Tuning a minibinder against HypA

HypA is a hydrogenase maturation factor, a protein that helps deliver nickel to [NiFe] hydrogenases. Our version comes from an unclassified member of the Spirochaetota, and the sequence may cover just one domain.

Target sequence: MMRVFQPDRQFTEFTMHELSLAMSVREIVEDAAKQNGAKKVNEVNIIVGEFSSVSSDALEFAMDVAKKGSVFEEAKINIKTTKTILLCSQCNQETAMKDYIFKCGACESASVKIVSGDRMYVDSIDIEN

Starting binder, 63 residues: QKRKRIDLAFLFYFLDERGRRFLKLLQEYSRNHPEKYREFIEEYIKNKMTIKEGLALLEKFFA

Modelled complex:
């Protein structure tokens, strides 16, 4: 069953944001494919931080639009979410934030810095030469 | 024709300014208002709030 897209303030804002990101991802994938002599891209693997405001569903839709006419038009788009990582200044260990508690998972110190969870990136592509 | 995986993770990333701000405010809230933070987090999880919804509610609490 196809969902009917109806613009409203929230949905329009997310759709335009995700489409802009998807077009940037397209540039990255096409450049990487060209540099590696790819004839076809079979998979595009994208990572989204758990505290990114990017909707994975909206990004998936935007990628389906962005891939048309590209070397990755028939590619599987894989989008996965990752945990927020905290860097402890007391013990220098990186641990995943658990239960929304801003403490080091190793030493329990509250002296932690957020080093991931707030970003999106292209992890990898699978190509055929 | 050979299939292979090209790793791109170290080349590019996109910062989410809304998510960054939300995380910063959550950390500040947890430090400065620990009991209210716990109540906020319980509500955030219970209601399955989006980042945008959580950020708006959090900013309203501080206004």
């Amino acid at each position: 069953m196809m969902r009917v897209f109806q613009p409203d303030r929230q949905f329009t804002e997310f759709t335009m944001h995700e489409l802009s990101l998807a077009m940037s991802v397209r540039e990255i994938v096409e450049d990487a494919a060209k540099q590696n002599g790819a004839k076809k891209v079979n998979e595009v693997n994208i990572i989204v931080g758990e505290f990114s405001s990017v909707s994975s569903d909206a990004l998936e839709f935007a990628m389906d639009v962005a891939k048309k006419g590209s070397v990755f038009e028939e590619a599987k788009i894989n989008i996965k979410t990752t945990k927020t990582i905290l860097l402890c200044s007391q013990c220098n260990q990186e641990t995943a934030m658990k239960d929304y508690i801003f403490k080091c998972g190793a030493c329990e110190s509250a002296s932690v810095k957020i080093v991931s969870g707030d970003r999106m990136y292209v992890d990898s592509i699978d190509i055929e030469n | 024709q050979k299939r292979k995986r090209i790793d791109l993770a170290f080349l590019f990333y996109f910062l989410d300014e809304r998510g960054r701000r939300f995380l910063k405010l959550l950390q500040e809230y947890s430090r400065n208002h620990p009991e209210k933070y716990r109540e906020f987090i319980e509500e955030y999880i219970k209601n399955k709030m989006t980042i945008k919804e959580g950020l708006a509610l959090l900013e309203k609490f501080f206004a």

The site takes in a target strand (M120 to E128), a helix face (L21 to N36), and loops carrying F51, Y100 and F102. The binder pairs a short strand with the target's strand, runs a loop past the helix, and rests its own three helices against the target's loops.

Every structure and change in binding here is computed, not measured. Each mutant adds a few swaps to the working design, meaning the best binder so far.

1. Relative to the starting binder, D7E with L26I makes the predicted interaction much weaker. Binder D7 only grazes target D123 and S124, while binder L26 sits against target F51 and F102. The mutant cannot be placed reliably on the target, so no new contacts explain why such conservative swaps cost so much.

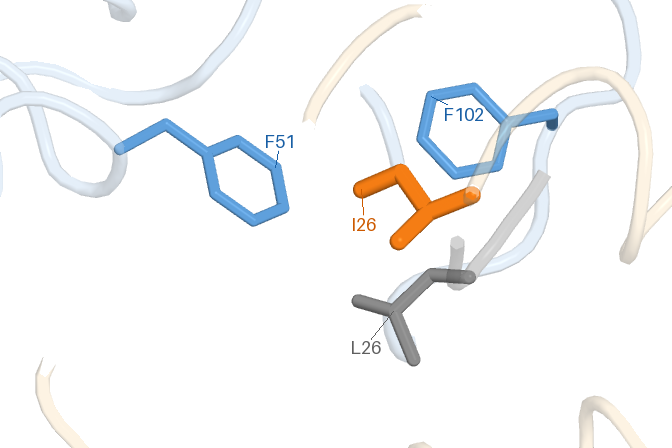
Binder swap L26I beside target F51 and F102, with the old side chain in gray, the new one in orange and target residues in blue. The close-ups each come from a single predicted structure, whose polar contacts are dashed; the text goes by what most predictions agree on, which may be fewer bonds.

2. Here's my read on K4F, L26M and I51Y: probably a loss in predicted affinity. Binder F4 keeps the backbone hydrogen bond to target I127, and binder M26 still meets target F51 and F102. The clearer change is at binder position 51, where tyrosine trades target F51 and S52 for S53. Binder D16 also stops nestling against both serines, so a disturbed fit at this loop may be the cause.

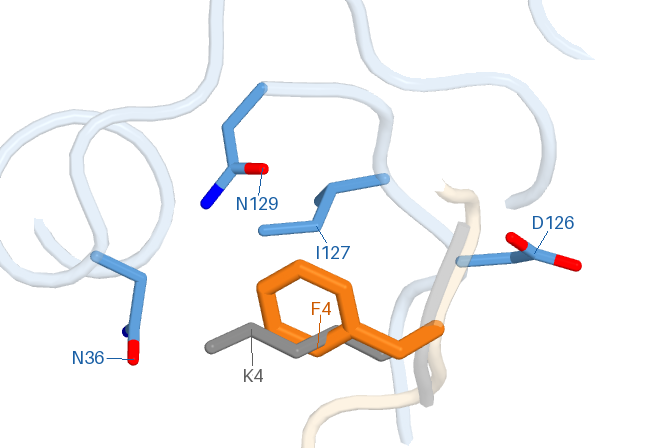
Binder swap K4F with target N36, D126, I127 and N129.

3. Q1N, R20K and I41F may render the binder far less potent at binding, according to the prediction. In the working design, Q1 hardly reaches the target, R20 forms a salt bridge with target D118, and I41 leans on target Y100. Lysine's shorter reach or phenylalanine's bulk could upset those contacts, but no trustworthy complex emerges to tell us.

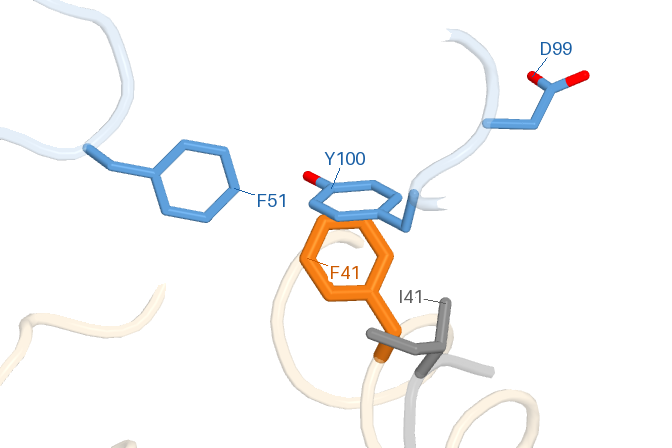
Binder swap I41F, laid onto the earlier design's pose, with target F51, D99 and Y100.

4. If L8F, S30Q and N47R are engineered into this binder, the target is predicted to find it a tighter partner. Binder F8 keeps leucine's contacts and extends to target I28, plausibly filling more of the greasy space between helix and strand. Binder Q30 lies against target F102 and hydrogen-bonds to its backbone, where serine hardly reached. Binder position 47 makes no lasting contact either way, and binder A9 loses its hold on the target strand. Positions 8 and 30 look the likelier contributors, and all three swaps enter the working design.

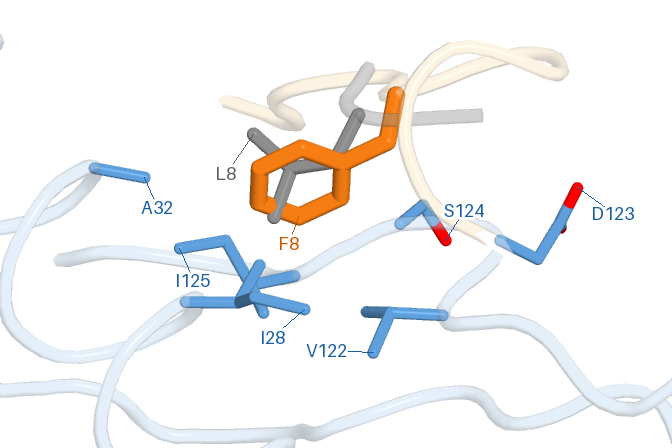
Binder swap L8F among target I28, A32 and V122 to I125.

5. Relative to the working design, F12L, F14Y and L23F make the modelled interaction much weaker. Binder F14 nestles against target L21, S24, I28 and M120 and shares a backbone hydrogen bond with M120. Tyrosine gives all that up, perhaps because its hydroxyl suits this largely nonpolar patch poorly. Binder L12 still reaches target I28, but binder F23 loses target T84 and F102, so the damage may be shared.

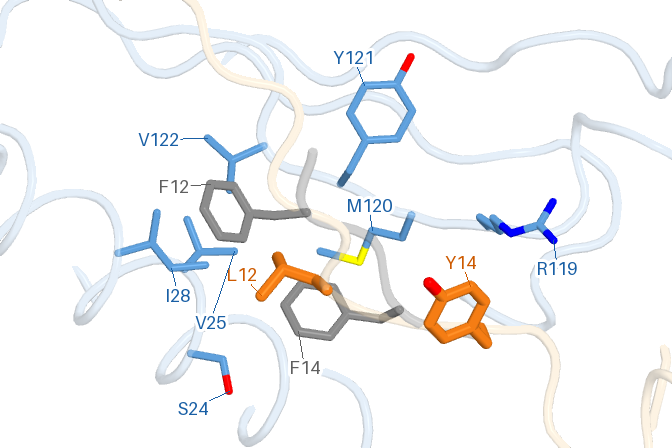
Binder swaps F14Y and F12L near target S24, V25, I28 and R119 to V122.

6. My read on K2M, F12Y and F22P: probably a large loss in predicted affinity. Beforehand, binder K2 bonds to target N129 through the backbone, while binder F12 and F22 touch target I28 and F51, respectively. The mutant has no dependable bound arrangement. Proline is a reasonable suspect, since it removes an aromatic ring and tends to disrupt helices like the one it enters here.

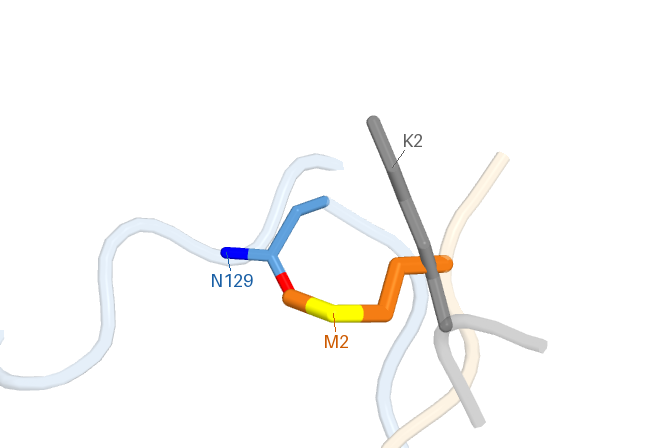
Binder swap K2M next to target N129.

7. Y13H with L26I is expected to render the binder far less potent at binding. In the binder's loop, position 13 moves from target R119 to Y121. Binder I26 keeps target F102 but loses F51, and nearby binder L23 lets go of target T84 and F102. Both mutants carrying L26I have now fared badly, hinting that a side chain branched next to the backbone fits poorly here.

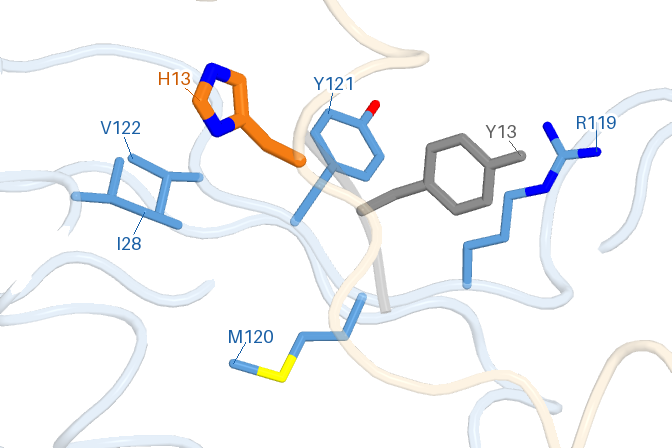
Binder swap Y13H with target I28 and R119 to V122.

8. With Y13I and I45K built in, the target is predicted to find the binder a tighter partner. Binder I13 touches target R119, as tyrosine did. On the binder's second helix, K45 keeps the contact with target Y100 and adds a salt bridge to D99. Lysine can offer both a hydrocarbon stem to a ring and a charged tip to an acid, which may explain the gain. Both swaps are carried forward.

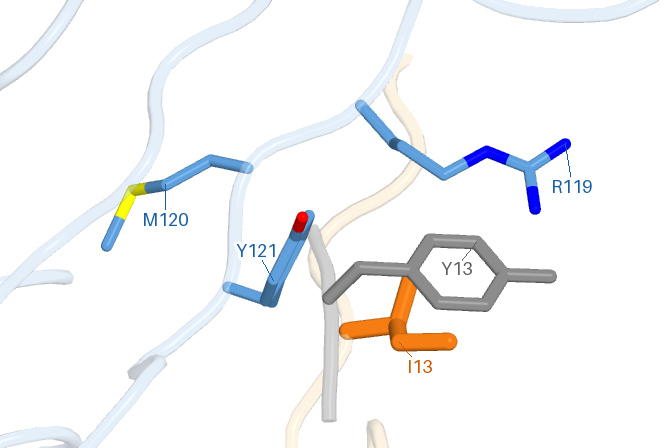
Binder swap Y13I beside target R119, M120 and Y121.

9. Against the working design, K2N and G19Q make the computed interaction much weaker. Binder N2 preserves the backbone bond to target N129. In the binder's first helix, G19 has a backbone hydrogen bond to target S53, whereas glutamine bonds to the backbone of target F51 and presses on S52. Binder L15 and D16 lose contacts nearby, suggesting that the added side chain crowds this junction.

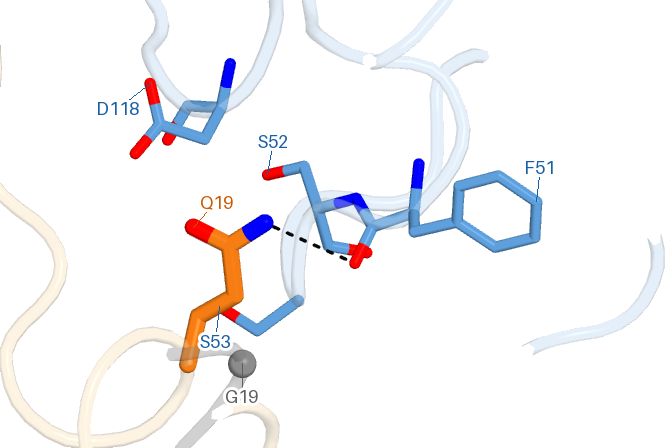
Binder swap G19Q with target F51, S52, S53 and D118.

10. Here's my read on F12Y, Q30E and R38Y: probably a loss in computed affinity. Binder Y12 still meets target I28, binder E30 holds target F102 as glutamine did, and binder Y38 just brushes target I101, where arginine had no stable contact. Elsewhere, binder K4 slips off target N36 and binder D16 gains a hydrogen bond to target S53. These small shifts don't clearly explain the result.

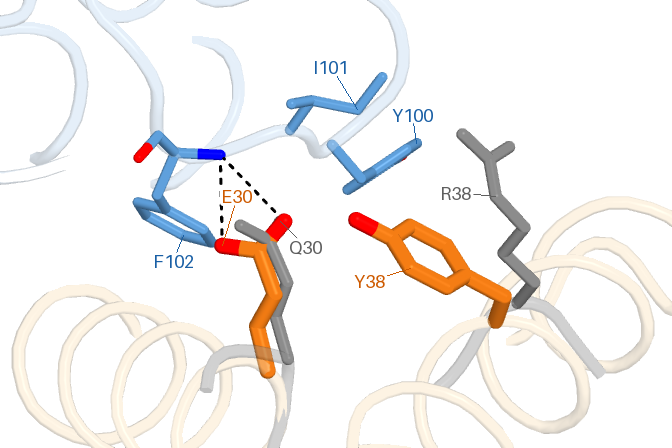
Binder swaps Q30E and R38Y near target Y100, I101 and F102.

11. R3N, I13D and Y44E may leave the binder far less potent in predicted binding. Binder R3 loses its salt bridge to target D126, position 13 nearly leaves target R119, and position 44 comes away from target Y100. The whole binder shifts, its R5 trading target D123 for E43 and D126. Each swap makes the binder more negative, which probably sits badly with a site bearing several acids.

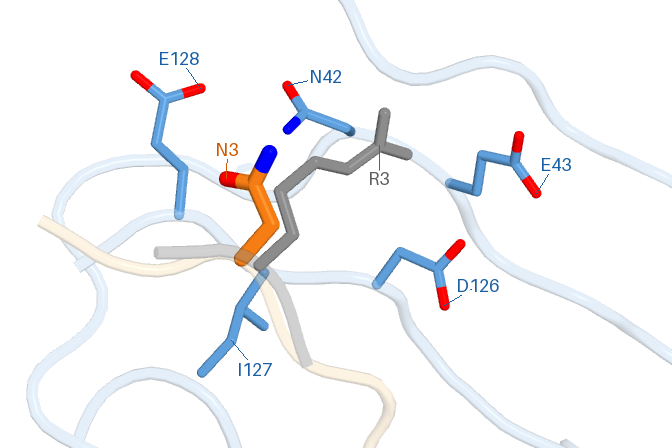
Binder swap R3N with target N42, E43 and D126 to E128.

12. If K4R, L11P and L26M go in, the target is expected to find the binder a tighter partner. Binder R4 keeps its pairing with target I127 and adds hydrogen bonds to N36 and N129, a job suited to arginine's forked tip. Binder P11 settles against target Y121, which leucine did not hold and binder F10 now releases, and proline may also stiffen the loop. Binder M26 retains target F51 and F102, but it also appeared in the weaker mutant 2, so its own effect is unclear. All three join the working design.

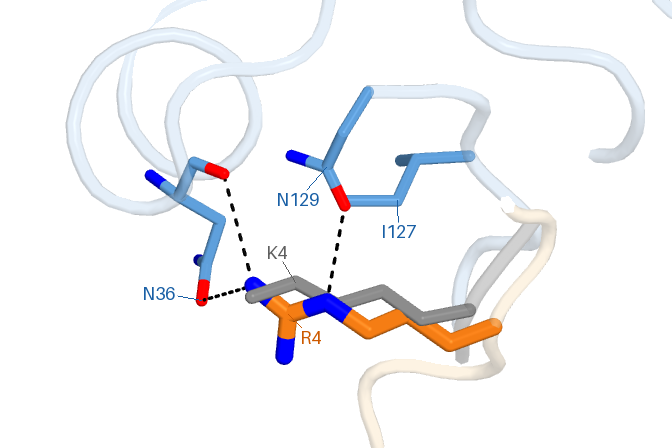
Binder swap K4R beside target N36, I127 and N129.

13. Relative to the working design, G19Q with L23I makes the predicted interaction weaker. Where glycine only skimmed the surface, binder Q19 bonds to the backbones of target F51 and D118, but binder R20 loses its salt bridge to D118. Binder I23 keeps target F51, F102 and I114 while dropping T84. The new hydrogen bonds apparently don't repay what is lost.

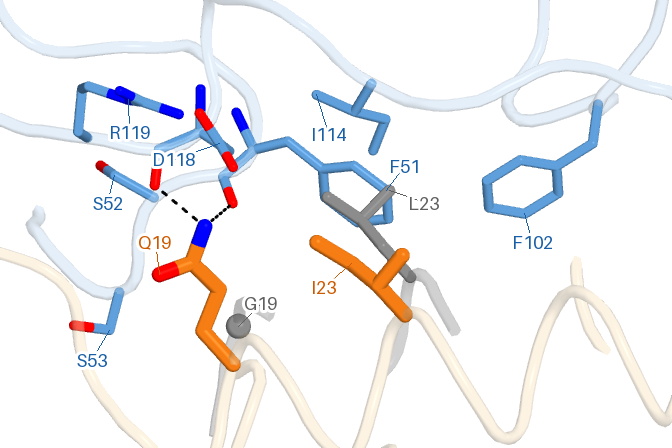
Binder swaps L23I and G19Q among target F51 to S53, F102, I114, D118 and R119.

14. My read on F12Q, G19Q and T50N: probably a loss in modelled affinity. Binder Q12 stays on target I28, and binder N50 newly touches the target's F14. Binder Q19 again bonds to the backbone of target F51, while binder F22 loses that residue and binder R20 loses its salt bridge. G19Q is never tested alone, but three setbacks in different company suggest that glycine suits this spot better.

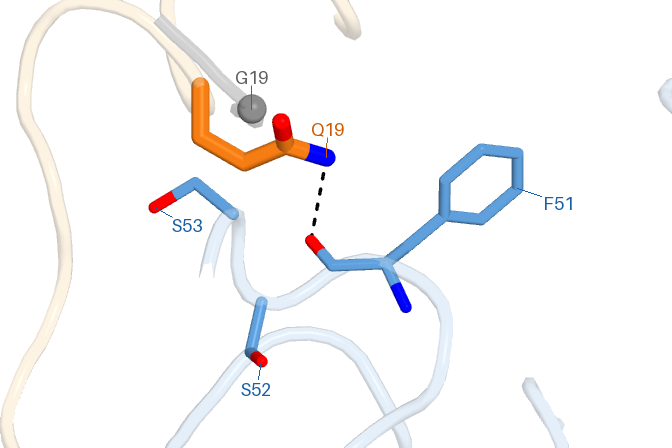
Binder swap G19Q next to target F51, S52 and S53.

15. M49L with L58I is predicted to leave the binder about equally potent at binding. Binder position 49 lies in a loop and 58 in the third helix, and neither holds on to the target before or after. That fits mild swaps away from the interface, and the working design stays as it is.

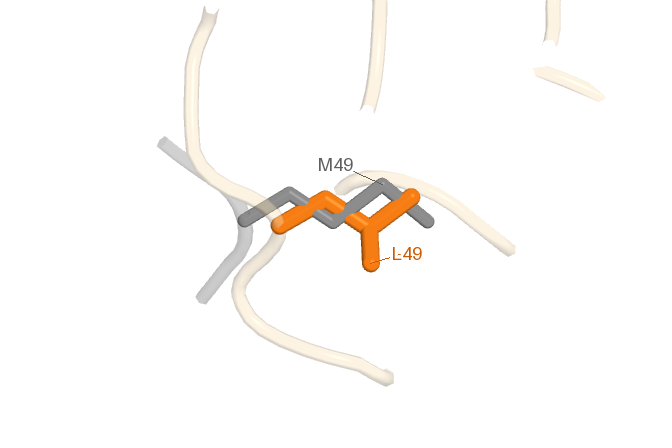
Binder swap M49L, with no target residue close enough to draw.

16. If I6H and Q30L are engineered in, the target is predicted to find the binder a much looser partner. Binder I6 pairs with target I125 and tucks against N36, I125 and I127, a setting that may disfavor the more polar histidine. At binder position 30, leucine's side chain cannot hydrogen-bond to the backbone of target F102. Either could matter, but the mutant's placement is too uncertain to say.

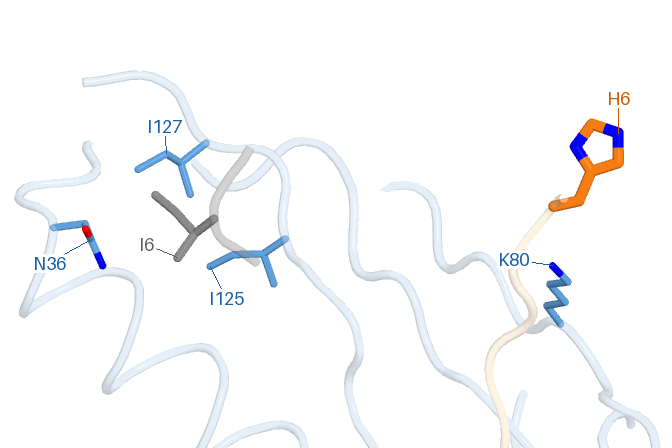
Binder swap I6H, laid onto the earlier design's pose, with target N36, K80, I125 and I127.

The best design overall is mutant 12, which carries K4R, L8F, L11P, Y13I, L26M, S30Q, I45K and N47R. Its predicted binding is far better than the starting binder's, and its interface is modelled with confidence.

Final sequence: QKRRRIDFAFPFIFLDERGRRFLKLMQEYQRNHPEKYREFIEEYKKRKMTIKEGLALLEKFFA

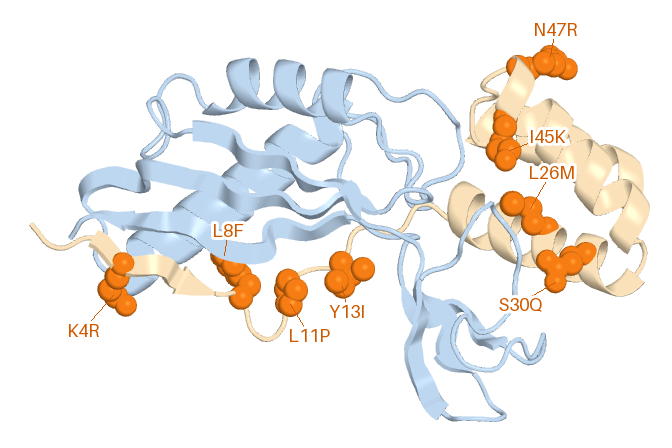
The whole final complex, with the target in pale blue, the binder in pale orange and side chains that differ from the start as orange spheres.

So what does HypA want? The swaps always came in groups, so lessons about single positions are inferences. Along the target strand, the predictions favor backbone pairing supported by binder arginines at 3, 4 and 5, which reach target D126, N36 and D123, respectively. Toward the target helix they favor nonpolar side chains, with isoleucine at binder position 6 and phenylalanines at 8, 12 and 14. Binder P11 and I13 cover target Y121.

Around target F51 and F102, the favored binder offers hydrophobic F22, L23 and I51, methionine or leucine at 26, and glutamines at 27 and 30 to bond with the target's backbone. Binder R20 answers target D118. Binder I41, Y44 and K45 gather around target Y100, though the lysine's salt bridge to target D99 is absent from the final model.

The predictions argue against glutamine in place of binder G19, isoleucine at 26, proline at 22, a hydroxyl on the ring at 14, and acids replacing the packing residues at 13 and 44. They also counsel care with look-alike swaps at the interface, and with any new hydrogen bond that displaces a neighbor's contact.